The target is a nucleotidyl transferase of the AbiEii/AbiGii toxin family.

Target sequence: MEQSKTADGIKIDSLLDIAVNKTFTIYQKPRGRDFIDLYLIIKEKEWSFTDLRKKARSKFETHMDPLQMAKQLLEADIVVDYPRMLLPLEPKIWQDFWKQEAAKLKNEALV

Starting nanobody (VHH), numbered sequentially along the chain: QVQLVESGGGLVQAGGSLRLSCAASGSTSSFNRMGWYRQAPGKERELVAAIILDRLTIYADSVKGRFTISRDNAKNTVYLQMNSLKPEDTAVYYCNFRPLFPDDYDSDENPYWGKGTPVTVSS

Predicted complex (target, then binder):
Amino acid sequence: MEQSKTADGIKIDSLLDIAVNKTFTIYQKPRGRDFIDLYLIIKEKEWSFTDLRKKARSKFETHMDPLQMAKQLLEADIVVDYPRMLLPLEPKIWQDFWKQEAAKLKNEALV
Amino acid sequence: QVQLVESGGGLVQAGGSLRLSCAASGSTSSFNRMGWYRQAPGKERELVAAIILDRLTIYADSVKGRFTISRDNAKNTVYLQMNSLKPEDTAVYYCNFRPLFPDDYDSDENPYWGKGTPVTVSS
């Protein structure tokens, strides 16, 4: 992370690092909480999953195949291990979000 | 480790307004959810409104359009503006704080509660 000088700036830098780490975790071996957590961060900050994937590739020096990522994102519909201590969102809300992101990745692979 | 102080409750006529405040202090996490639950006599505690991080908000259906949750990040304080109050809103209102993205996911069931502030809405 490049330097940040303010408490709000430090908080924002830390949140981006959390989001980038969770993007990579989803590629490797996601948990239900990872889908929920990253969904919340993306919605709060209006960050792009595409940009998060680019940052994760750079940070972890690992190519993340778009079709493999799409496969991982579809796991959001079948995970059952998400914690109840998170905000009581209807699971369909974040599951549908990740399904849509998976579709975008499949379309990227067709182009 | 986190202390929550509610204020702003009281007695109000139906159709009136109240603003609740909850200040969090102590070992607060940088990323958290804060919110309001309420419990009427003989009922279970229910979610009223929550704010996740800075801006994402969730409301119970029974309060949508009447209540607004907001927060001041610099003060770790959450507010509940309650408009168009009804006798059915009579309850003890509890502030809730929950860390997000905990360093140790094995301890992710760690919510904090305030003492509650009573709200009575008379007809």
């Amino acid at each position: 992370m490049e330097q940040s000088k303010t408490a709000d700036g430090i908080k924002i830098d830390s949140l981006l690092d959390i989001a980038v780490n969770k993007t990579f975790t989803i590629y490797q071996k996601p948990r239900g909480r990872d889908f929920i957590d990253l969904y919340l961060i993306i919605k709060e900050k209006e960050w792009s999953f595409t940009d998060l994937r680019k940052k994760a590739r750079s940070k972890f020096e690992t190519h993340m195949d778009p079709l493999q990522m799409a496969k991982q994102l579809l796991e959001a519909d079948i995970v059952v291990d998400y914690p109840r201590m998170l905000l009581p969102l209807e699971p369909k809300i974040w599951q549908d979000f990740w399904k849509q992101e998976a579709a975008k990745l499949k379309n990227e692979a067709l182009v | 480790q986190v202390q929550l102080v509610e204020s702003g409750g009281g007695l109000v006529q139906a159709g009136g307004s109240l603003r609740l405040s909850c200040a969090a202090s102590g070992s607060t996490s940088s990323f958290n959810r804060m919110g309001w639950y309420r419990q009427a006599p003989g009922k279970e505690r229910e979610l009223v409104a929550a704010i996740i991080l800075d801006r994402l908000t969730i409301y119970a259906d029974s309060v949508k359009g009447r209540f607004t949750i907001s927060r001041d990040n610099a003060k770790n304080t959450v507010y509940l503006q309650m408009n168009s109050l009804k006798p059915e809103d009579t309850a003890v209102y509890y502030c809730n704080f929950r860390p997000l993205f905990p360093d140790d996911y094995d301890s992710d069931e760690n919510p904090y509660w305030g003492k509650g502030t009573p709200v009575t809405v008379s007809s």

All structures and binding outcomes here were predicted by computation, and none was measured in an experiment.

## Variant 1: R98Q + Y105D

With R98Q + Y105D swapped into CDR3, the nanobody ended up a stronger predicted binder than the starting design. R98 had only grazed target M85 and L86, while Y105 had hydrogen-bonded to target K22 and rested against target R31 and R33. Neither replacement held a steady contact, so the contacts don't explain the gain, though a more negative loop may suit that basic patch. Both mutations were carried forward.

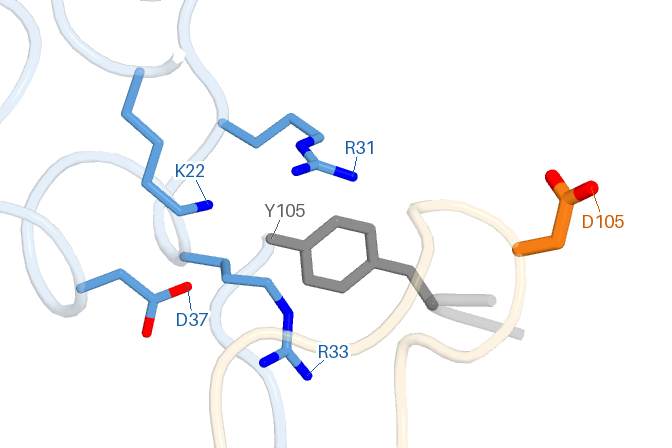
Y105D near target K22, R31 and R33, with the old side chain gray, the new one orange and target residues blue. Each close-up shows one of several predicted models, with close polar atoms joined by dashes; only those that persist from model to model count as bonds in the text.

## Variant 2: R55P + L56M + D104Y

The R55P + L56M + D104Y variant, set against the best design so far, was a far weaker predicted binder. In CDR2, R55 and L56 had both made backbone hydrogen bonds to target E44, and L56 had lain against target L40, K43 and E44. Binder D104 had no steady partner. The variant could not be placed reliably. Proline lacks a backbone NH, which makes it a plausible but unproven culprit.

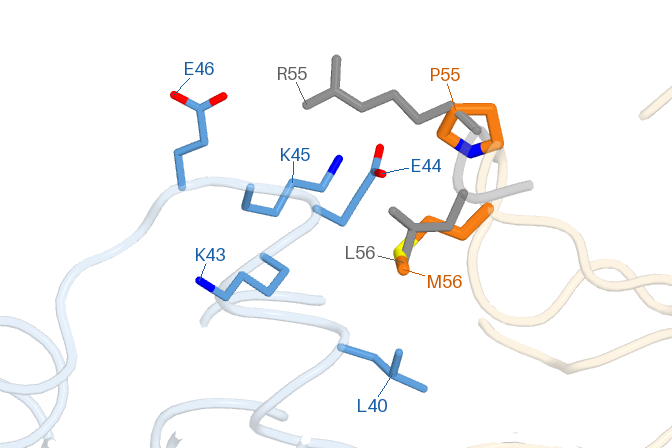
R55P and L56M beside target L40, K43, E44 and E46.

## Variant 3: R55T

For R55T, the computed verdict was roughly neutral. Threonine gave up arginine's salt bridge to target E46 but still hydrogen-bonded to target E44, suggesting that a long, charged side chain was dispensable here. Contacts from binder S30, I58 and P102 also dropped out. The mutation was not kept.

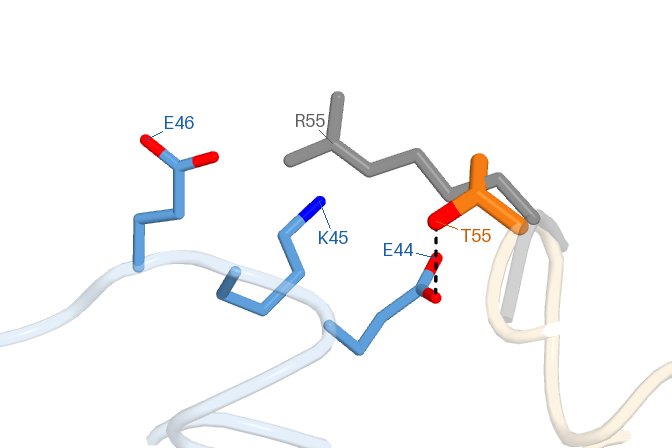
R55T beside target E44, K45 and E46.

## Variant 4: F101M

Predicted affinity with F101M showed a steep decline from the best design so far. F101, in CDR3, had nestled among the target's helical residues L15, I18, D37 and I41, and with methionine no convincing complex emerged. Since methionine is also hydrophobic, the site probably needs the ring's broad, rigid shape as well as its greasiness.

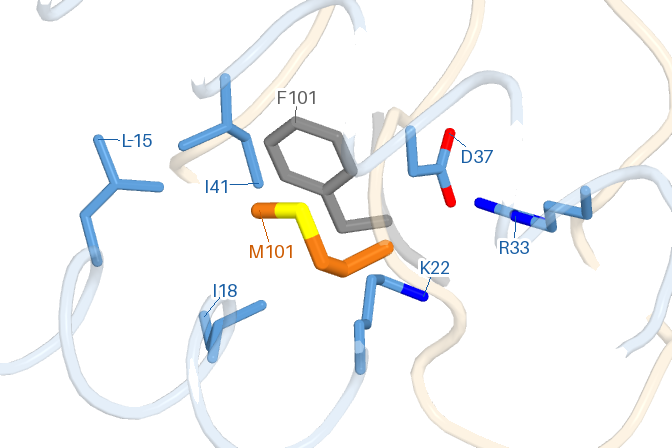
F101M among target L15, I18, D37 and I41.

## Variant 5: R55S + Q98R

With R55S + Q98R, the nanobody ranked below the best design so far in predicted binding. S55 hydrogen-bonded to target E44 but lost the E46 salt bridge, and the restored R98 leaned on target M85. Binder D54 traded its backbone bond to target E44 for a salt bridge with K45, while binder I52 and P111 came off target L87 and L86. This variant alone could not show which mutation was responsible.

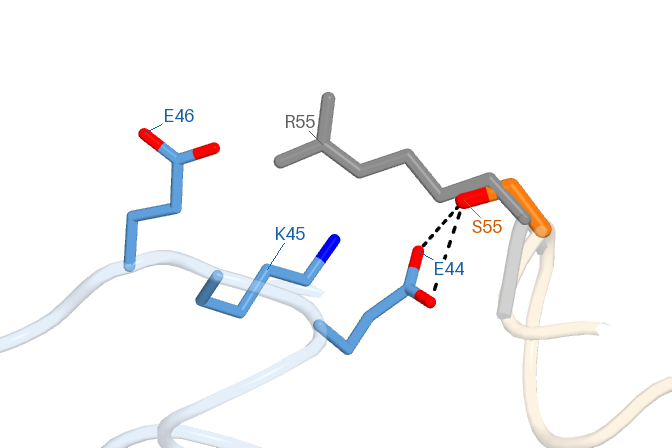
R55S near target E44, K45 and E46.

## Variant 6: F101H + D104E

Carrying F101H + D104E, the nanobody was predicted to bind far worse than the best design so far. No dependable pose was found. Binder D104 had no steady contact to lose, so suspicion fell on histidine, whose smaller, polar ring is probably a poor match for target L15, I18 and I41.

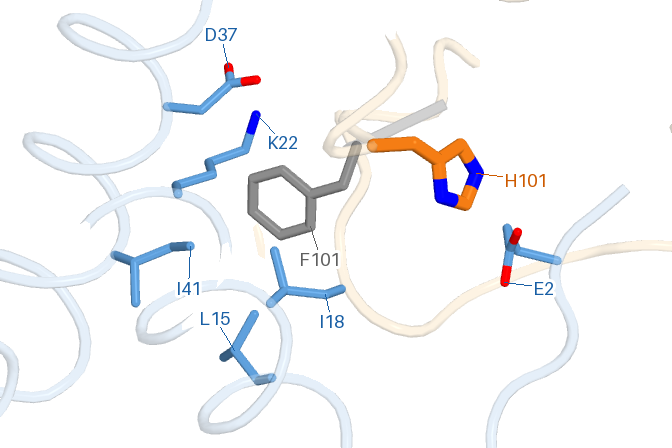
F101H with target L15, I18, D37 and I41.

## Variant 7: R55G + L56V + F101I

Swapping in R55G + L56V + F101I left a much weaker predicted binder, with no trustworthy placement. Glycine and valine may have loosened CDR2 around target E44, and branched isoleucine may not fit where the flat ring met target L15 and I18. The effects could not be separated, but the result was consistent with F101M.

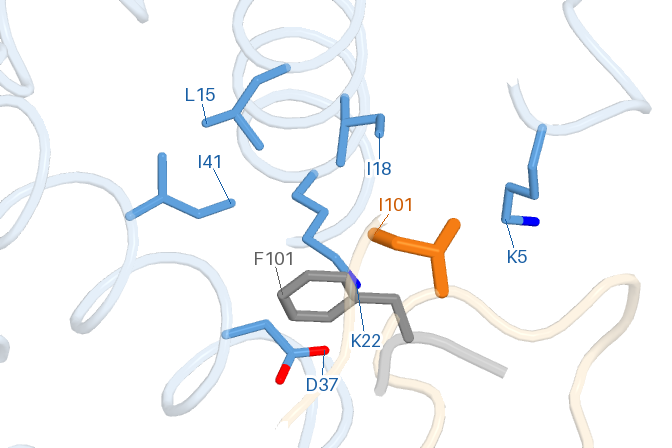
F101I facing target L15, I18, D37 and I41.

## Variant 8: R33W + L53N + N96A

Set against the best design so far, the R33W + L53N + N96A variant was modelled as a weaker binder. In CDR1, W33 kept arginine's contact with target L87 and added L86. Binder N53 still touched target E44, and A96 lost a glancing contact with target L86. Backbone hydrogen bonds from binder S30 to target K11 and binder L56 to target E44 disappeared, perhaps outweighing the added packing.

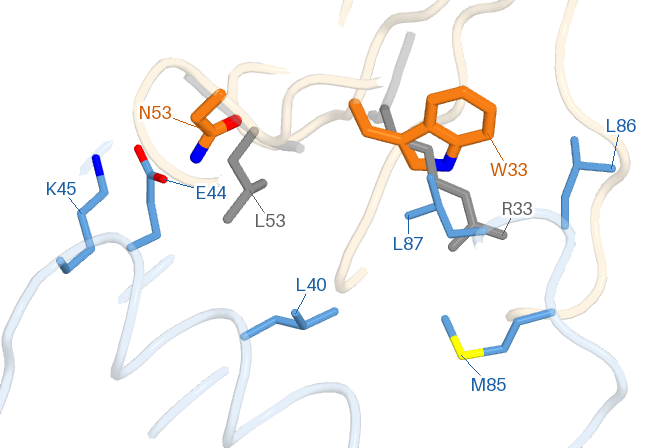
R33W and L53N with target E44, L86 and L87.

## Variant 9: F31L + D104Y

The computed verdict on F31L + D104Y was a loss. F31, in CDR1, had spanned target K11, S14, L15 and I18, whereas leucine reached only K11. Binder Y104 picked up target I18 and binder F101 gained target K22, while binder P102 left target R33. Poorer coverage of the helix by leucine seems the likeliest cause, although it was not tested alone.

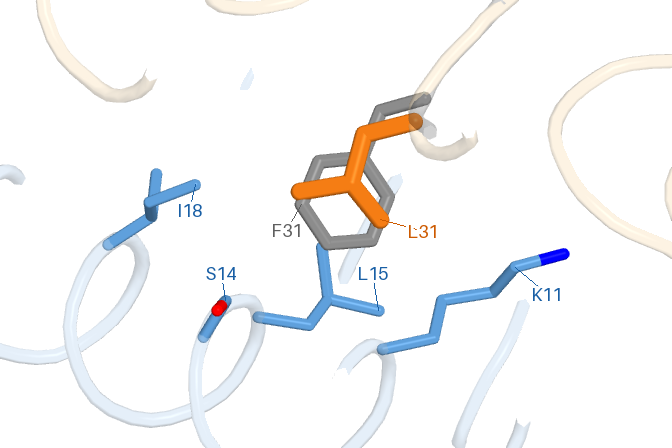
F31L beside target K11, S14, L15 and I18.

## Variant 10: F31D

Expected affinity with F31D fell sharply from the best design so far, and the binding mode became uncertain. Aspartate could in principle pair with target K11, but the ring it replaced had also covered target L15 and I18. Putting a small, charged group against that nonpolar surface was probably costly.

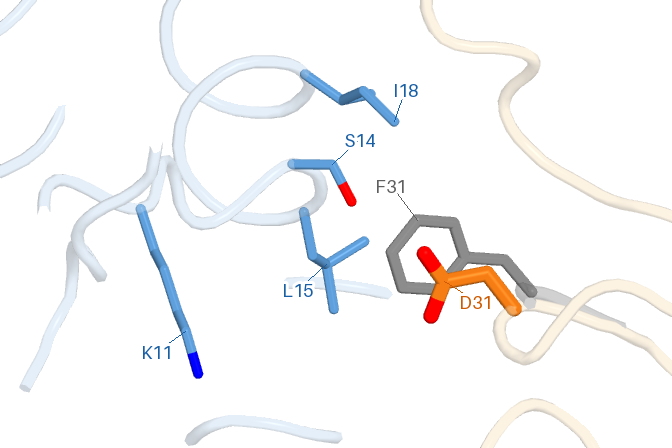
F31D beside target K11, S14, L15 and I18.

## Variant 11: R55S

With R55S alone, the nanobody ranked above the best design so far as a predicted binder. Serine kept hydrogen bonding to target E44 without the salt bridge to E46. Binder S30, D54 and P102 also lost contacts, so the contacts offer no clear reason for the gain. R55S was carried forward.

Variant 5 differed from this one only by Q98R, which pinned that earlier loss on replacing the glutamine with arginine.

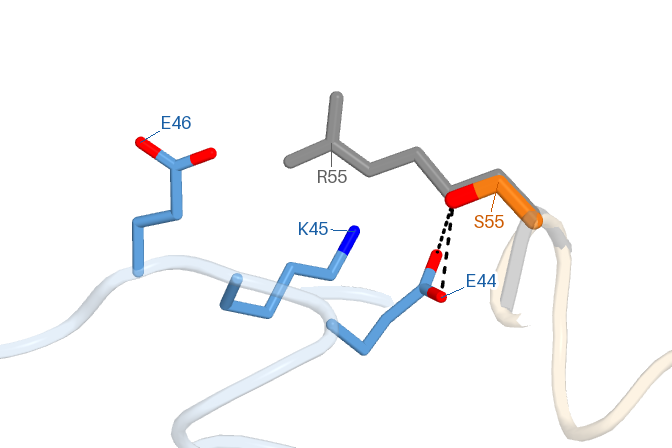
R55S alongside target E44, K45 and E46.

## Variant 12: A50L + I52F

Carrying A50L + I52F, the nanobody was expected to bind far worse than the best design so far. In CDR2, A50 had just brushed target L87, and I52 had sat against target L40 and L87. Enlarging both may have overcrowded this spot, though there was no reliable pose to confirm it.

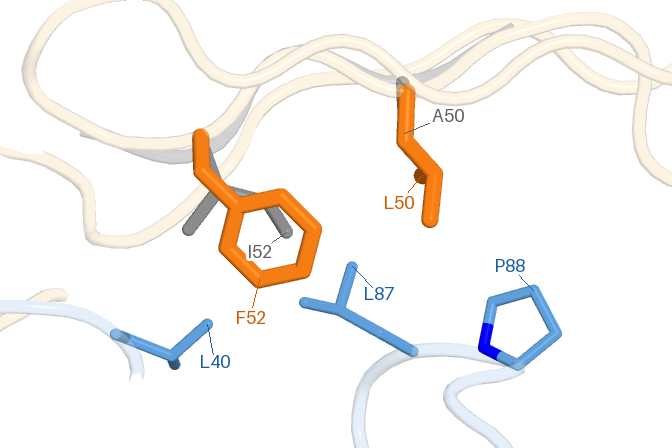
A50L and I52F, laid onto the earlier design's pose, near target L40, L87 and P88.

## Variant 13: F31N + L53K

Once F31N + L53K was swapped in, predicted binding ended up far weaker, without a credible complex. Lysine might seem a natural partner for target E44, which binder L53 had touched, but any benefit was hidden. As with F31D, losing the ring over target L15 and I18 could account for the result.

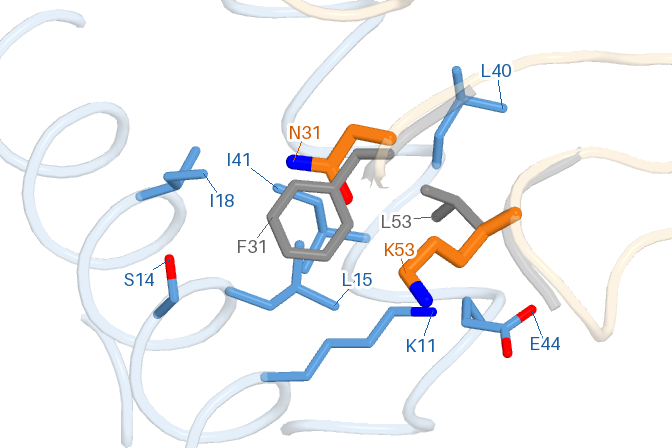
F31N and L53K, laid onto the earlier design's pose, near target L15, I18 and E44.

## Variant 14: D54R

The D54R variant was a weaker predicted binder than the best design so far. D54, in CDR2, had formed a salt bridge with target K11 while sitting near the like-charged target E44. Arginine lost that bridge and met a like charge of its own in target K45, a plausible net penalty. Binder R33 and I52 also came away from target L87, although binder I58 gained target L89.

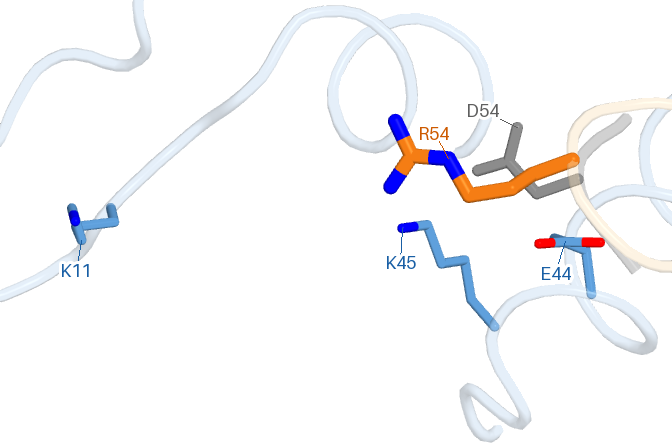
D54R near target K11, E44 and K45.

## Variant 15: S30D + L56I

For S30D + L56I, the computed verdict was a gain. In CDR1, D30 settled against target K11, which serine had hardly reached. Their opposite charges may have helped, though no salt bridge appeared. Binder I56 kept leucine's packing against target L40, K43 and E44 but lost its backbone bond to E44, while binder D54 regained one. Both mutations were carried forward, with the credit unresolved.

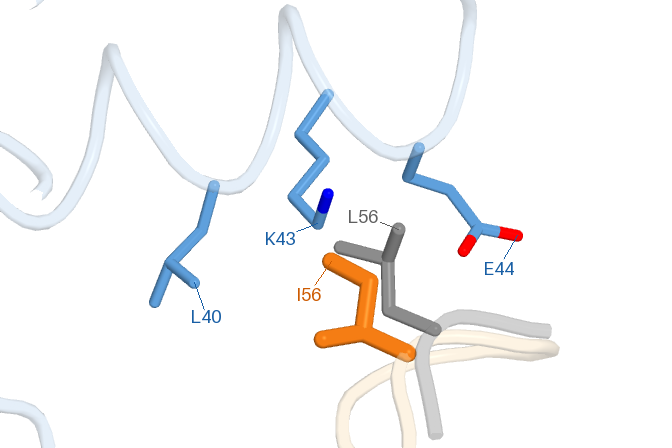
L56I against target L40, K43 and E44.

## Variant 16: D30E + A50I

Predicted affinity with D30E + A50I showed no real departure from the best design so far. E30 only skimmed target K11 and S14, and binder Y37 lost a hydrogen bond to the backbone of target L86. Binder position 50 had no steady contact before or after, which may be why the extra bulk was tolerated. Neither mutation was kept.

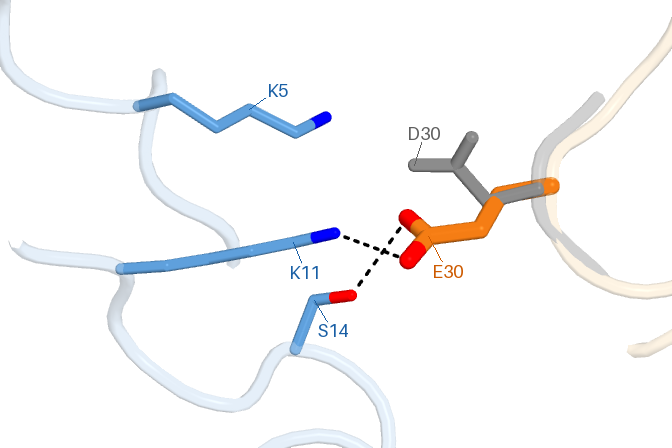
D30E near target K5, K11 and S14.

## Variant 17: R33I + D54R + S55T

With R33I + D54R + S55T, the nanobody ranked above the best design so far in predicted binding. Binder position 33 moved from target L87 to P88. Binder A50 and I52 also gained target P88, with I52 reaching L89 too. R54 kept the backbone bond to target E44 without aspartate's like charge, and T55 added packing to its hydrogen bonds there. Meanwhile, binder F31 let go of target K11 and S14, and binder Y37 lost its bond to target L86.

All three mutations were kept. D54R alone had hurt and threonine at 55 had earlier been neutral, so the benefit probably depended on context, perhaps the new fit around target P88.

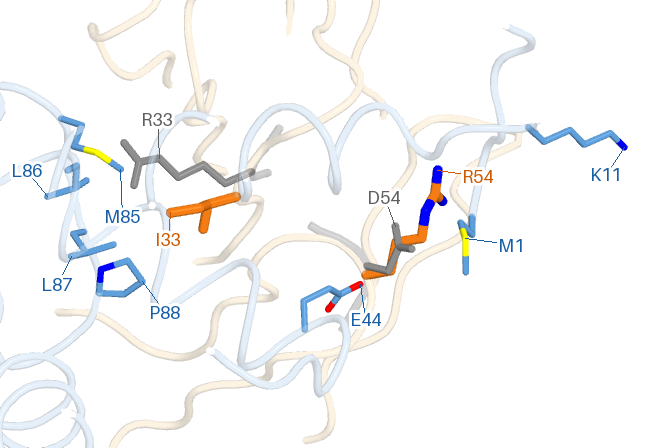
R33I and D54R with target K11, E44, L87 and P88.

## The resulting design

Variant 17 was the best overall and was predicted to bind far better than the start, from which it differed by S30D + R33I + D54R + R55T + L56I + R98Q + Y105D.

Final sequence: QVQLVESGGGLVQAGGSLRLSCAASGSTSDFNIMGWYRQAPGKERELVAAIILRTITIYADSVKGRFTISRDNAKNTVYLQMNSLKPEDTAVYYCNFQPLFPDDDDSDENPYWGKGTPVTVSS

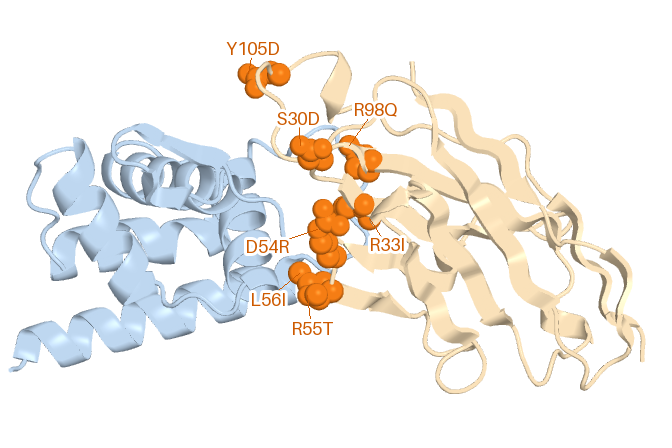
The whole final complex, with the target pale blue, the binder pale orange and side chains that differ from the start as orange spheres.

Its interface was modelled with confidence. Binder Q98 now lay against target M85 and hydrogen-bonded to the backbone of target L86. Binder D105 and E109 formed salt bridges with target R31 and R33, respectively, and the nanobody's framework residues Y37, L47 and W113 helped cover target L86 and P88.

## What this target wants

Above all, the predictions favored phenylalanine at binder positions 31 and 101, over the helical surface around target L15 and I18. Every variant that replaced either ring did worse, even when the substitute was hydrophobic.

Around target E44, they favored CDR2 backbone hydrogen bonds, a small hydroxyl side chain at binder position 55 and a branched hydrophobic one, such as isoleucine, at 56. Along the target's M85 to L89 loop, the best design used isoleucines at 33, 52 and 58, with glutamine preferred to arginine at 98. Acidic CDR3 residues faced the target's arginines.

The changes to avoid, on these predictions, were losing either phenylalanine or restoring arginine at binder position 98. Proline at 55 and added bulk at both 50 and 52 also looked risky, though they were tried only in combinations. Arginine at 54 was unfavorable alone and appeared in a better design only alongside other changes.